Tuning a minibinder against a penicillin-binding protein from Bacillota

The surface this minibinder covers runs from a threonine-rich helix to a neighboring loop and its flanking strands. It offers hydroxyl groups, aromatic rings and a scattering of positively charged lysines and arginines. It belongs to a penicillin-binding protein from Bacillota, of which the sequence here may be a single domain.

Target: MRFYDSEIKVLEVLWEHGELTAGQIAEILGKEDGWKRTTAYTVVQKCVDKGYIERKKPKFTCKALITKEEAQMSSVSEQIEKSYPSKIAFFKAYLNKDNLTNDEIKGLFQVIDDLKK

The 88-residue binder meets this surface mainly through its first two helices, helped by two strands and the loop between them.

Starting binder: SEEEERSRAIQAILDAGFEFIDKYYPTIEDPEIDEAFEKFIDLYNKAVVKLINPGANSYIEFDEEKVEELLDALFKVIDLIIEYLENQ

The predicted pose of the binder on its target:
Amino acid sequence: MRFYDSEIKVLEVLWEHGELTAGQIAEILGKEDGWKRTTAYTVVQKCVDKGYIERKKPKFTCKALITKEEAQMSSVSEQIEKSYPSKIAFFKAYLNKDNLTNDEIKGLFQVIDDLKK
Amino acid sequence: SEEEERSRAIQAILDAGFEFIDKYYPTIEDPEIDEAFEKFIDLYNKAVVKLINPGANSYIEFDEEKVEELLDALFKVIDLIIEYLENQ
Repeated sequence: MRFYDSEIKVLEVLWEHGELTAGQIAEILGKEDGWKRTTAYTVVQKCVDKGYIERKKPKFTCKALITKEEAQMSSVSEQIEKSYPSKIAFFKAYLNKDNLTNDEIKGLFQVIDDLKK
Repeated sequence: SEEEERSRAIQAILDAGFEFIDKYYPTIEDPEIDEAFEKFIDLYNKAVVKLINPGANSYIEFDEEKVEELLDALFKVIDLIIEYLENQ
């Protein structure tokens, strides 16, 4: 399960404020992130369609169905499953996420190998 | 492009409409307005083809065949809200 940044922003609003109408979500995202209301209503609908939030008529009151912890774990699990076909690829990718260059990564592997000799 | 300019104009009208509705509708208890809003939202969601670059500079591509009915539904909600407020 992968969350787009826009979907996370909607969820973050609900995690912080509790239940809100779609209009209230739009107001907050407009003030905090410069979103237009059409953008907010569209992303809220996408979250409803994916089961991330529950929305109740007639006022379209929204409640998050995904906890912050669940979103964090799902993102990590998906990254591992998609990006790391082998142990070595996983290790190189993990180091590279710290903004290390390929040369720096090679150097770290060499240091580790030298220490084992 | 001419198509992008048209979609941005439609989005601007809808943004203004949502702003009006969000300001006045939350405090109104009226089943006719509730029904009109639900229909408007249903038509809105059906008219959206694609959301591009979600965020402050987002662009929404609309299905041109559905825009007239969508705007009619928007203005129905607005007209009902105005009538409600005038009769208070």

All structures and binding changes here come from a computational model, and none is measured. Every mutation is in the binder, and each design is built on the best design so far.

The first design changes D to L at position 22 in the first helix and Y to H at position 44 in the second. Predicted binding is far looser than at the start. Binder D22 had formed a salt bridge with target R37 and a hydrogen bond with target Y41, which leucine cannot do. The variant has no reliable placement, so the damage cannot be divided between the mutations. The starting binder stays.

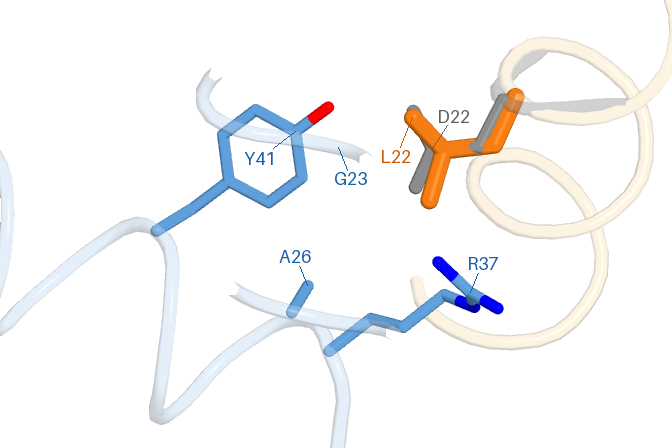
D to L at position 22, overlaid on the earlier pose, with the old side chain gray, the new one orange, and target G23, A26, R37 and Y41 blue. The close-ups each come from a single predicted structure, whose polar contacts are dashed; the discussion ignores those that don't recur across predictions.

Following D to G at position 22, F to Q at position 37 and Y to Q at position 44, the target is expected to be bound far more weakly. The model settles on no clear arrangement. Glycine removes the acid facing target R37, while the glutamines replace second-helix rings that rested on target F60 and T38. Any of these losses could matter.

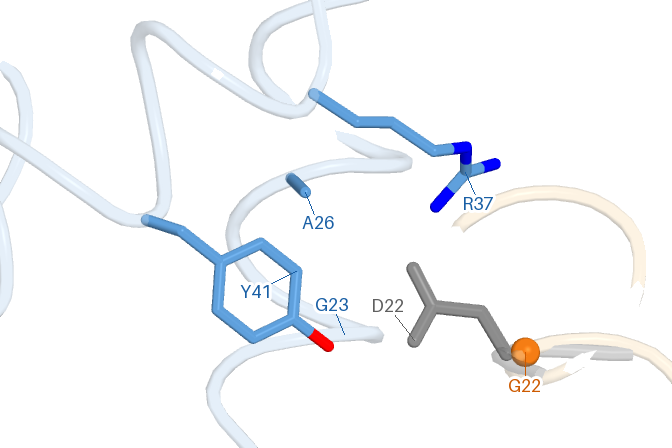
D to G at position 22, overlaid on the earlier pose beside target G23, A26, R37 and Y41.

Taken together, D to H at position 15 in the first helix and A to F at position 56 in the loop appear to disfavor predicted binding. Binder H15 keeps the hydrogen bond to the backbone of target R37 but loses those to target T38. Aspartate suits the exposed backbone at the start of a helix, which may explain the cost. Binder F56 simply touches target G34, as alanine did.

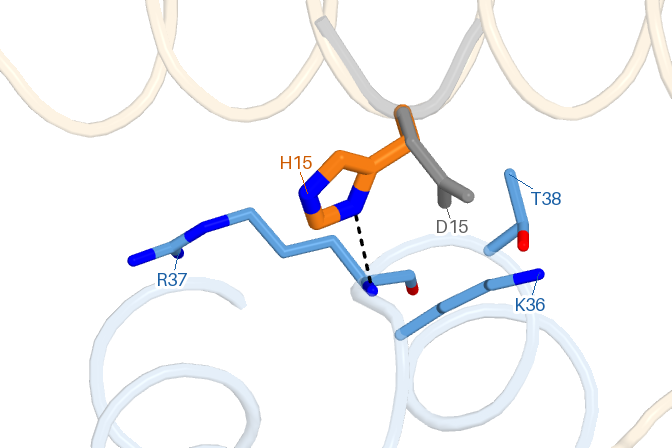
D to H at position 15, with target K36, R37 and T38.

The variant with D to Y at position 34 and E to I at position 38, both in the second helix, is predicted to be a weaker binder. Binder Y34 adds contact with target K59, and binder I38 with target P58, but binder D15 loses its bond to the backbone of target R37. Extra packing may not repay the removal of acids beside a lysine-rich loop.

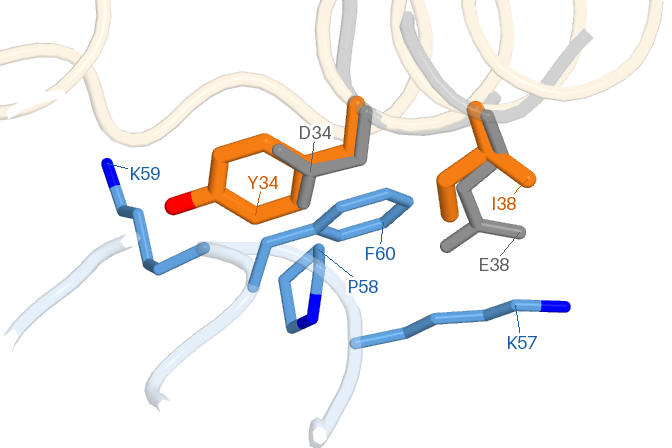
E to I at position 38 and D to Y at position 34, with target K57, P58, K59 and F60.

With E to L at position 19 and Y to R at position 25, both in the first helix, modelled binding is much looser. Binder E19 only grazed target R37, whereas binder Y25 lay against target K59 and bonded to the backbone of target P58. Arginine beside that lysine could be repelled, though the new geometry is too uncertain to tell.

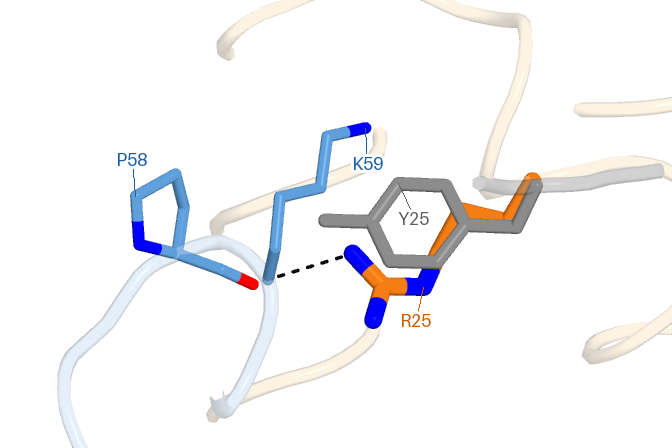
Y to R at position 25, with target P58 and K59.

Following E to K at position 3 and Q to R at position 11, both in the first helix, the target is predicted to be bound better. Binder R11 keeps glutamine's hold on target T38 and also reaches target K36 and T39, hydrogen bonding to the latter. Elsewhere, binder E38 gains salt bridges to target R55 and K57. Binder K3 has no lasting contact, so arginine's longer reach is the likelier cause. Both mutations carry forward.

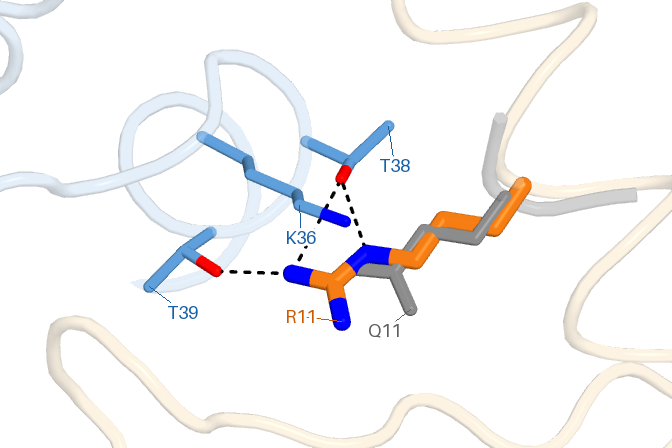
Q to R at position 11, with target K36, T38 and T39.

As a group, R to Q at position 11, Y to F at position 44 and A to P at position 56 appear to disfavor binding in the model. Binder Q11 gives up target K36 and T39. Binder F44 trades tyrosine's hydrogen bonds for contact with target Y41, and binder P56 stays against target G34. Losing the arginine is a plausible cost, but it is not tested alone.

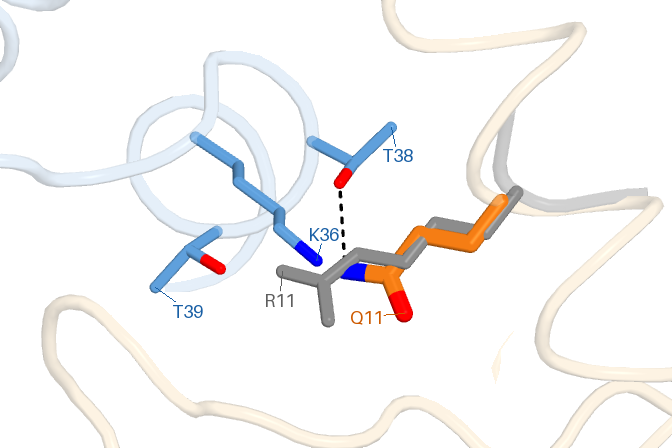
R to Q at position 11, with target K36, T38 and T39.

The variant with E to S at position 38 and Y to E at position 44 is computed to be a far weaker binder than the best design so far. Binder S38 offers only a hydrogen bond to target R55 in place of the salt bridges. Binder E44 still bonds to target T42 but no longer covers target T38. Small or flexible polar groups seem poor substitutes for the lost charge and ring.

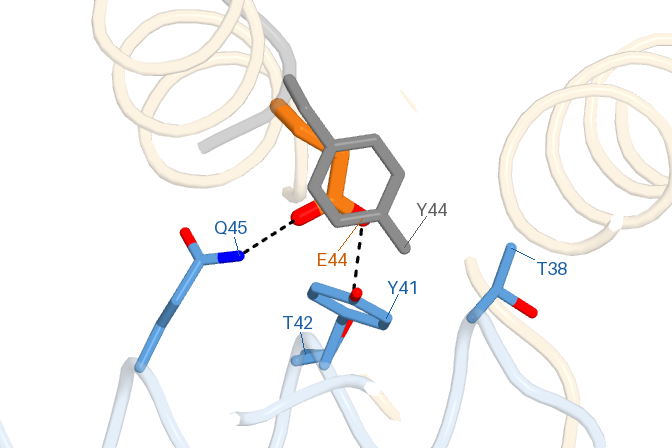
Y to E at position 44, with target T38, Y41, T42 and Q45.

With D to W at position 22 and L to N at position 51 in the first strand, predicted binding is far looser. No dependable complex emerges. Tryptophan puts neutral bulk where an acid paired with target R37, and asparagine replaces a leucine that leaned on target T42 and K46. Either could unsettle the fit.

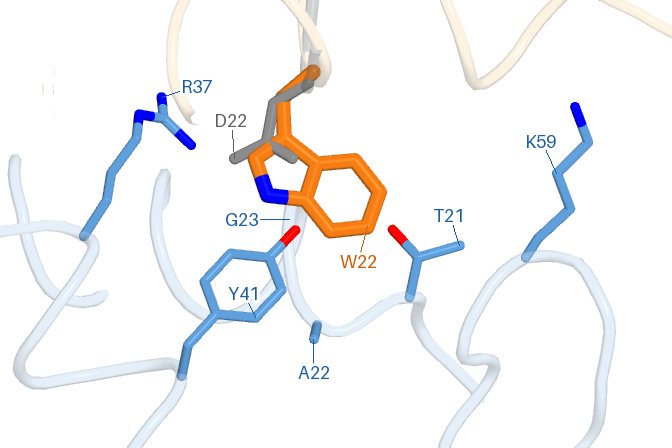
D to W at position 22, overlaid on the earlier pose near target G23, R37, Y41 and K59.

Following R to Q at position 11, I to T at position 41 in the second helix and G to E at position 55 in the loop, the target is expected to be bound much less well. Binder I41 had nestled against target Y41 and F60, where threonine would supply less hydrophobic surface. Binder G55 only brushed target W35 and T39. The variant's placement is unresolved, leaving each mutation's share unknown.

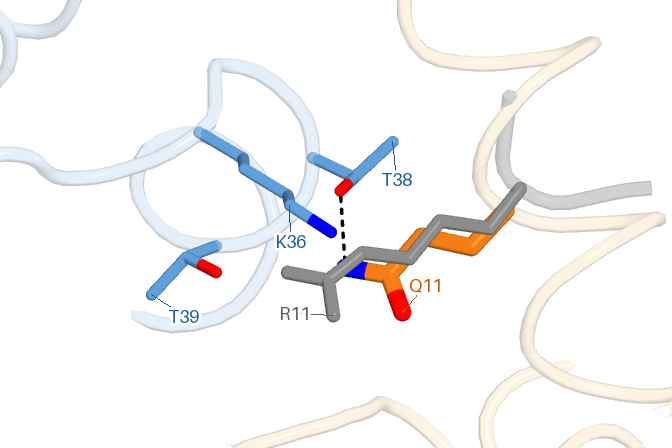
R to Q at position 11, beside target K36, T38 and T39.

Taken together, E to Q at position 38 and Y to S at position 44 appear to strongly disfavor modelled binding. Binder Q38 still touches target K57 but, being neutral, forms no salt bridges. Binder S44 makes no sustained contact, presumably because it is too short. Again, charge and ring disappear together, so their effects cannot be separated.

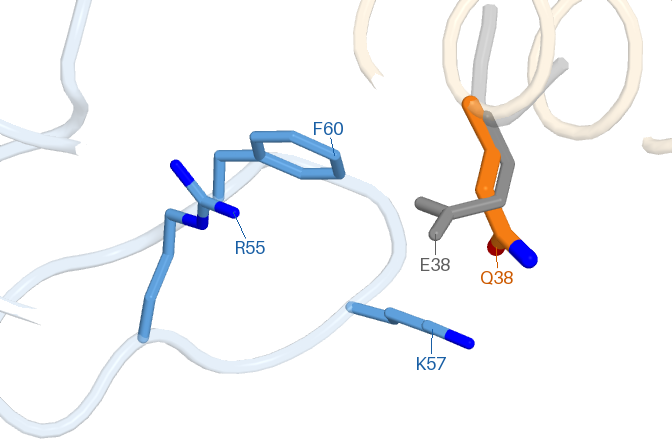
E to Q at position 38, with target R55, K57 and F60.

The variant with F to M at position 18 and D to E at position 22, both in the first helix, is predicted to be a much weaker binder. Binder M18 keeps the ring's neighbors, target R37, T38 and Y41. Binder E22, however, leaves target R37 and Y41 to bond with target T21, and the whole binder shifts. This suggests that length matters as well as charge at position 22, although the missing ring may contribute.

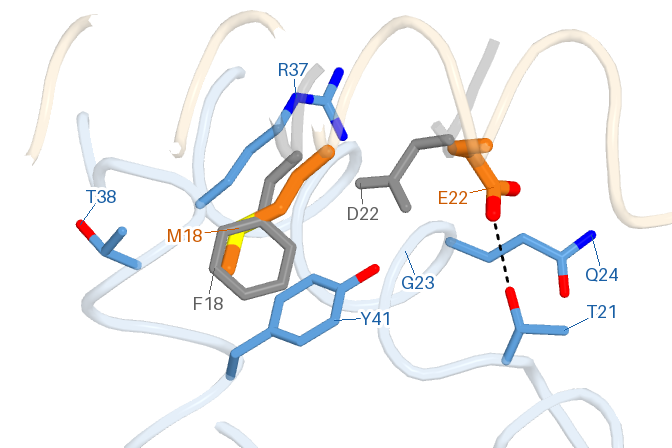
D to E at position 22 and F to M at position 18, with target T21, G23, R37, T38 and Y41.

With E to D at position 38, Y to F at position 44 and A to P at position 56, predicted binding is tighter. Binder D38 preserves the salt bridges to target R55 and K57. Binder F44 lies against target T38 and Y41, and binder P56, still beside target G34, may stiffen its loop. Those last two mutations fared worse when accompanied by the loss of binder R11, so keeping the arginine, shortening the acid or both probably make the difference. All three mutations carry forward.

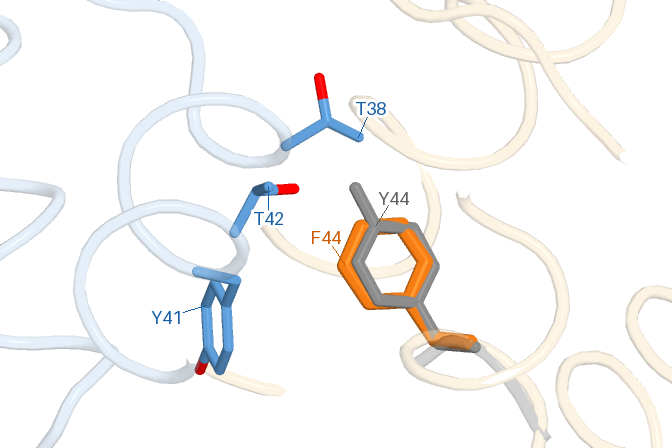
Y to F at position 44, with target T38, Y41 and T42.

Following A to R at position 9, I to P at position 52 and K to Y at position 76, the target is predicted to be bound less well. Binder R9 and Y76, in the first and third helices, stay clear of the target. Binder P52 gains contacts with target Y4 and K46, but binder L51 loses target T42 and K46, and binder P54 loses target S6. Proline may distort the first strand, sacrificing more than it adds.

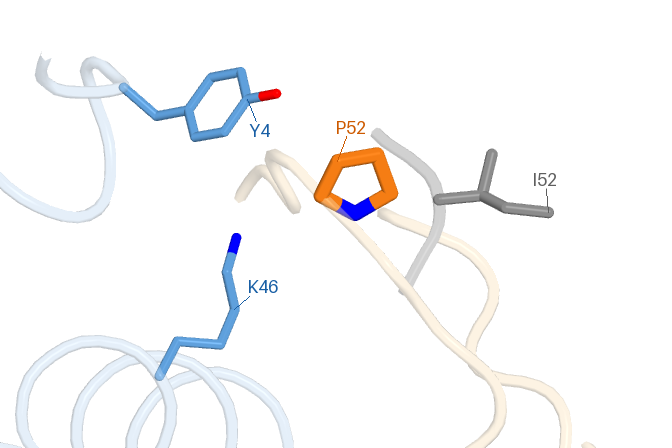
I to P at position 52, with the old binder overlaid on the new pose beside target Y4 and K46.

As a pair, T to G at position 27, ending the first helix, and D to N at position 72 in the third appear to strongly disfavor computed binding. Neither position holds on to the target before or after, so contacts do not explain this. Glycine might loosen the helix end next to the binder residues that grip target K59.

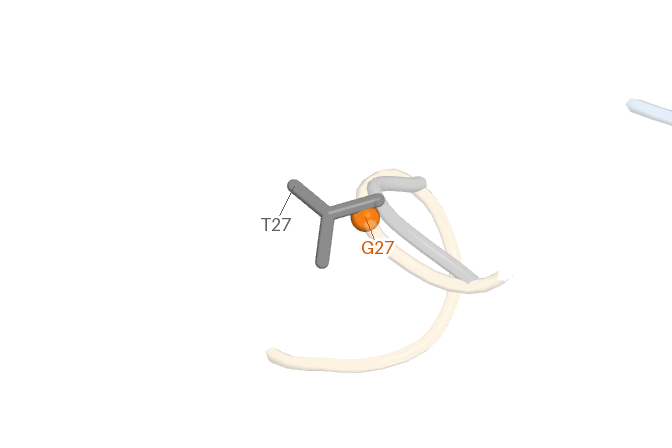
T to G at position 27, with no target residue close enough to draw.

The variant with S to N at position 7 in the first helix and T to G at position 27 is expected to be a weaker binder. Contacts again offer no explanation. The shared glycine is the natural suspect, though it is never tried alone and the decline here is smaller.

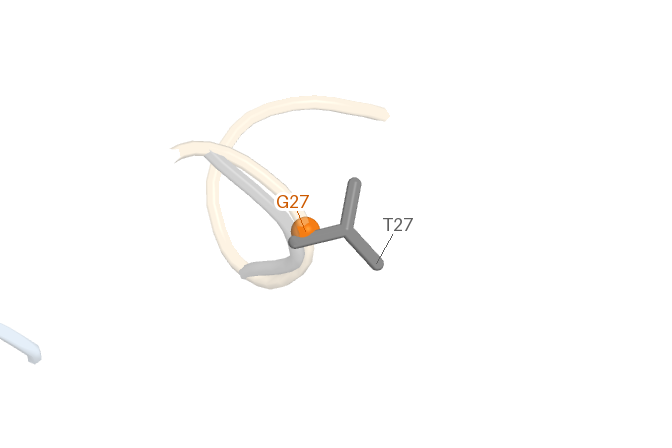
T to G at position 27, with no target residue within drawing distance.

With F to M at position 37 and F to Y at position 44, modelled binding is far looser than for the best design so far. Binder M37 still meets target F60. Binder Y44 regains hydrogen bonds to target T38 and T42 but leaves target Y41, while binder D38 and I41 lose target R55. Tyrosine served in earlier designs, so losing the ring at position 37 may account for much of the drop.

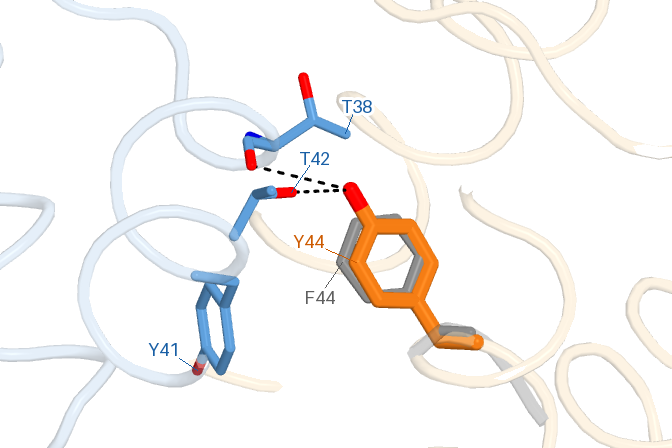
F to Y at position 44, with target T38, Y41 and T42.

Following A to R at position 9 and I to K at position 82 in the third helix, the target is predicted to be bound better. Neither new side chain engages it steadily. Binder P26 regains a backbone hydrogen bond to target K59, while binder R11 sits near the like charge of target K36. These indirect changes do not clearly explain the gain. Both mutations carry forward.

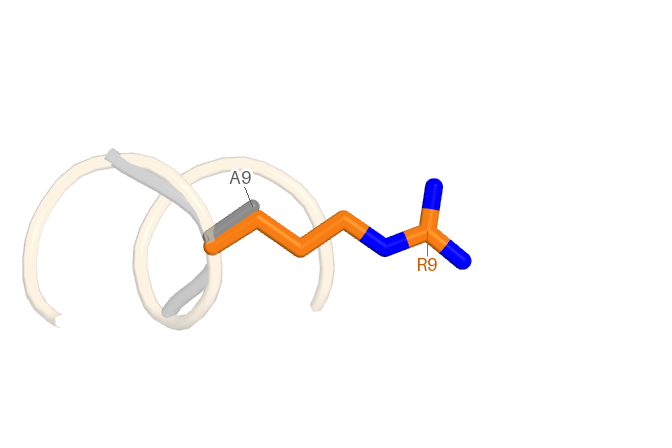
A to R at position 9, with no target residue close enough to draw.

Taken together, D to R at position 22, Y to I at position 25 and I to Q at position 41 appear to strongly disfavor predicted binding. The binder cannot be placed with confidence. Its R22 would probably repel target R37, and the other mutations alter side chains that rested on target K59, Y41 and F60. None is kept.

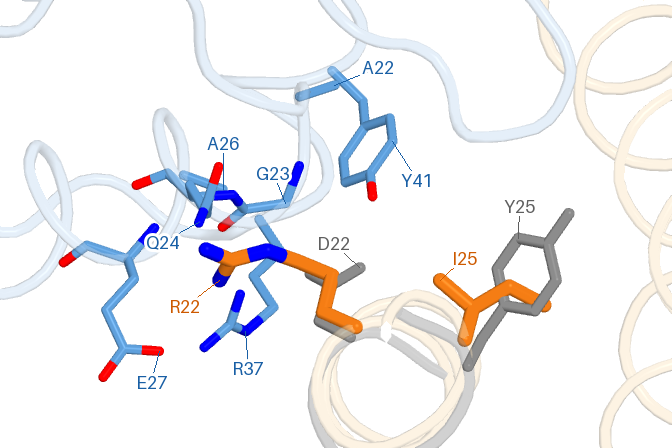
D to R at position 22 and Y to I at position 25, overlaid on the earlier pose near target G23, E27, R37 and Y41.

The best design overall carries K3, R9, R11, D38, F44, P56 and K82 as its new residues. It is predicted to bind far better than the starting binder, with a confidently modelled interface.

Final binder: SEKEERSRRIRAILDAGFEFIDKYYPTIEDPEIDEAFDKFIDLFNKAVVKLINPGPNSYIEFDEEKVEELLDALFKVIDLIKEYLENQ

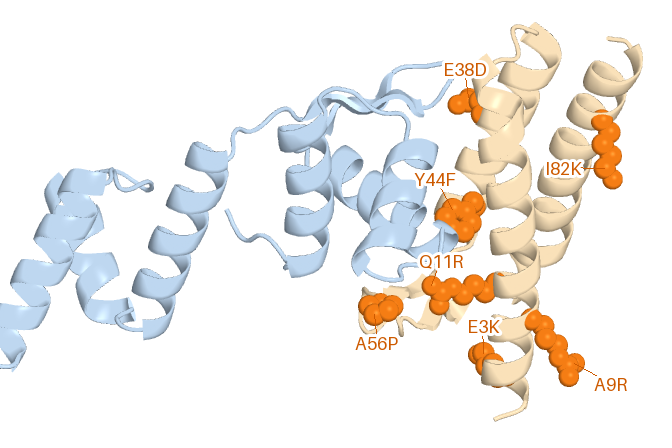
The final complex, with the target pale blue, the binder pale orange and the side chains that differ from the start as orange spheres.

Against this target, the predictions favor a hydrophobic center bordered by well-placed polar groups. Binder F18, F37, I41 and F44 cover target T38, Y41 and F60, and binder Y25 and L51 extend the packing to either side. Around the center, the model prefers arginine at binder position 11 to reach target T39, aspartate at 15 for the backbone of target R37 and T38, aspartate at 22 for target R37 and Y41, and an acid at 38 for target R55 and K57.

The predictions argue against replacing binder D22, even with glutamate, neutralizing binder position 38, or putting polar side chains in the center. They also counsel caution with proline at binder position 52 and glycine at 27. Because the mutations always come in groups, each of these preferences remains an inference.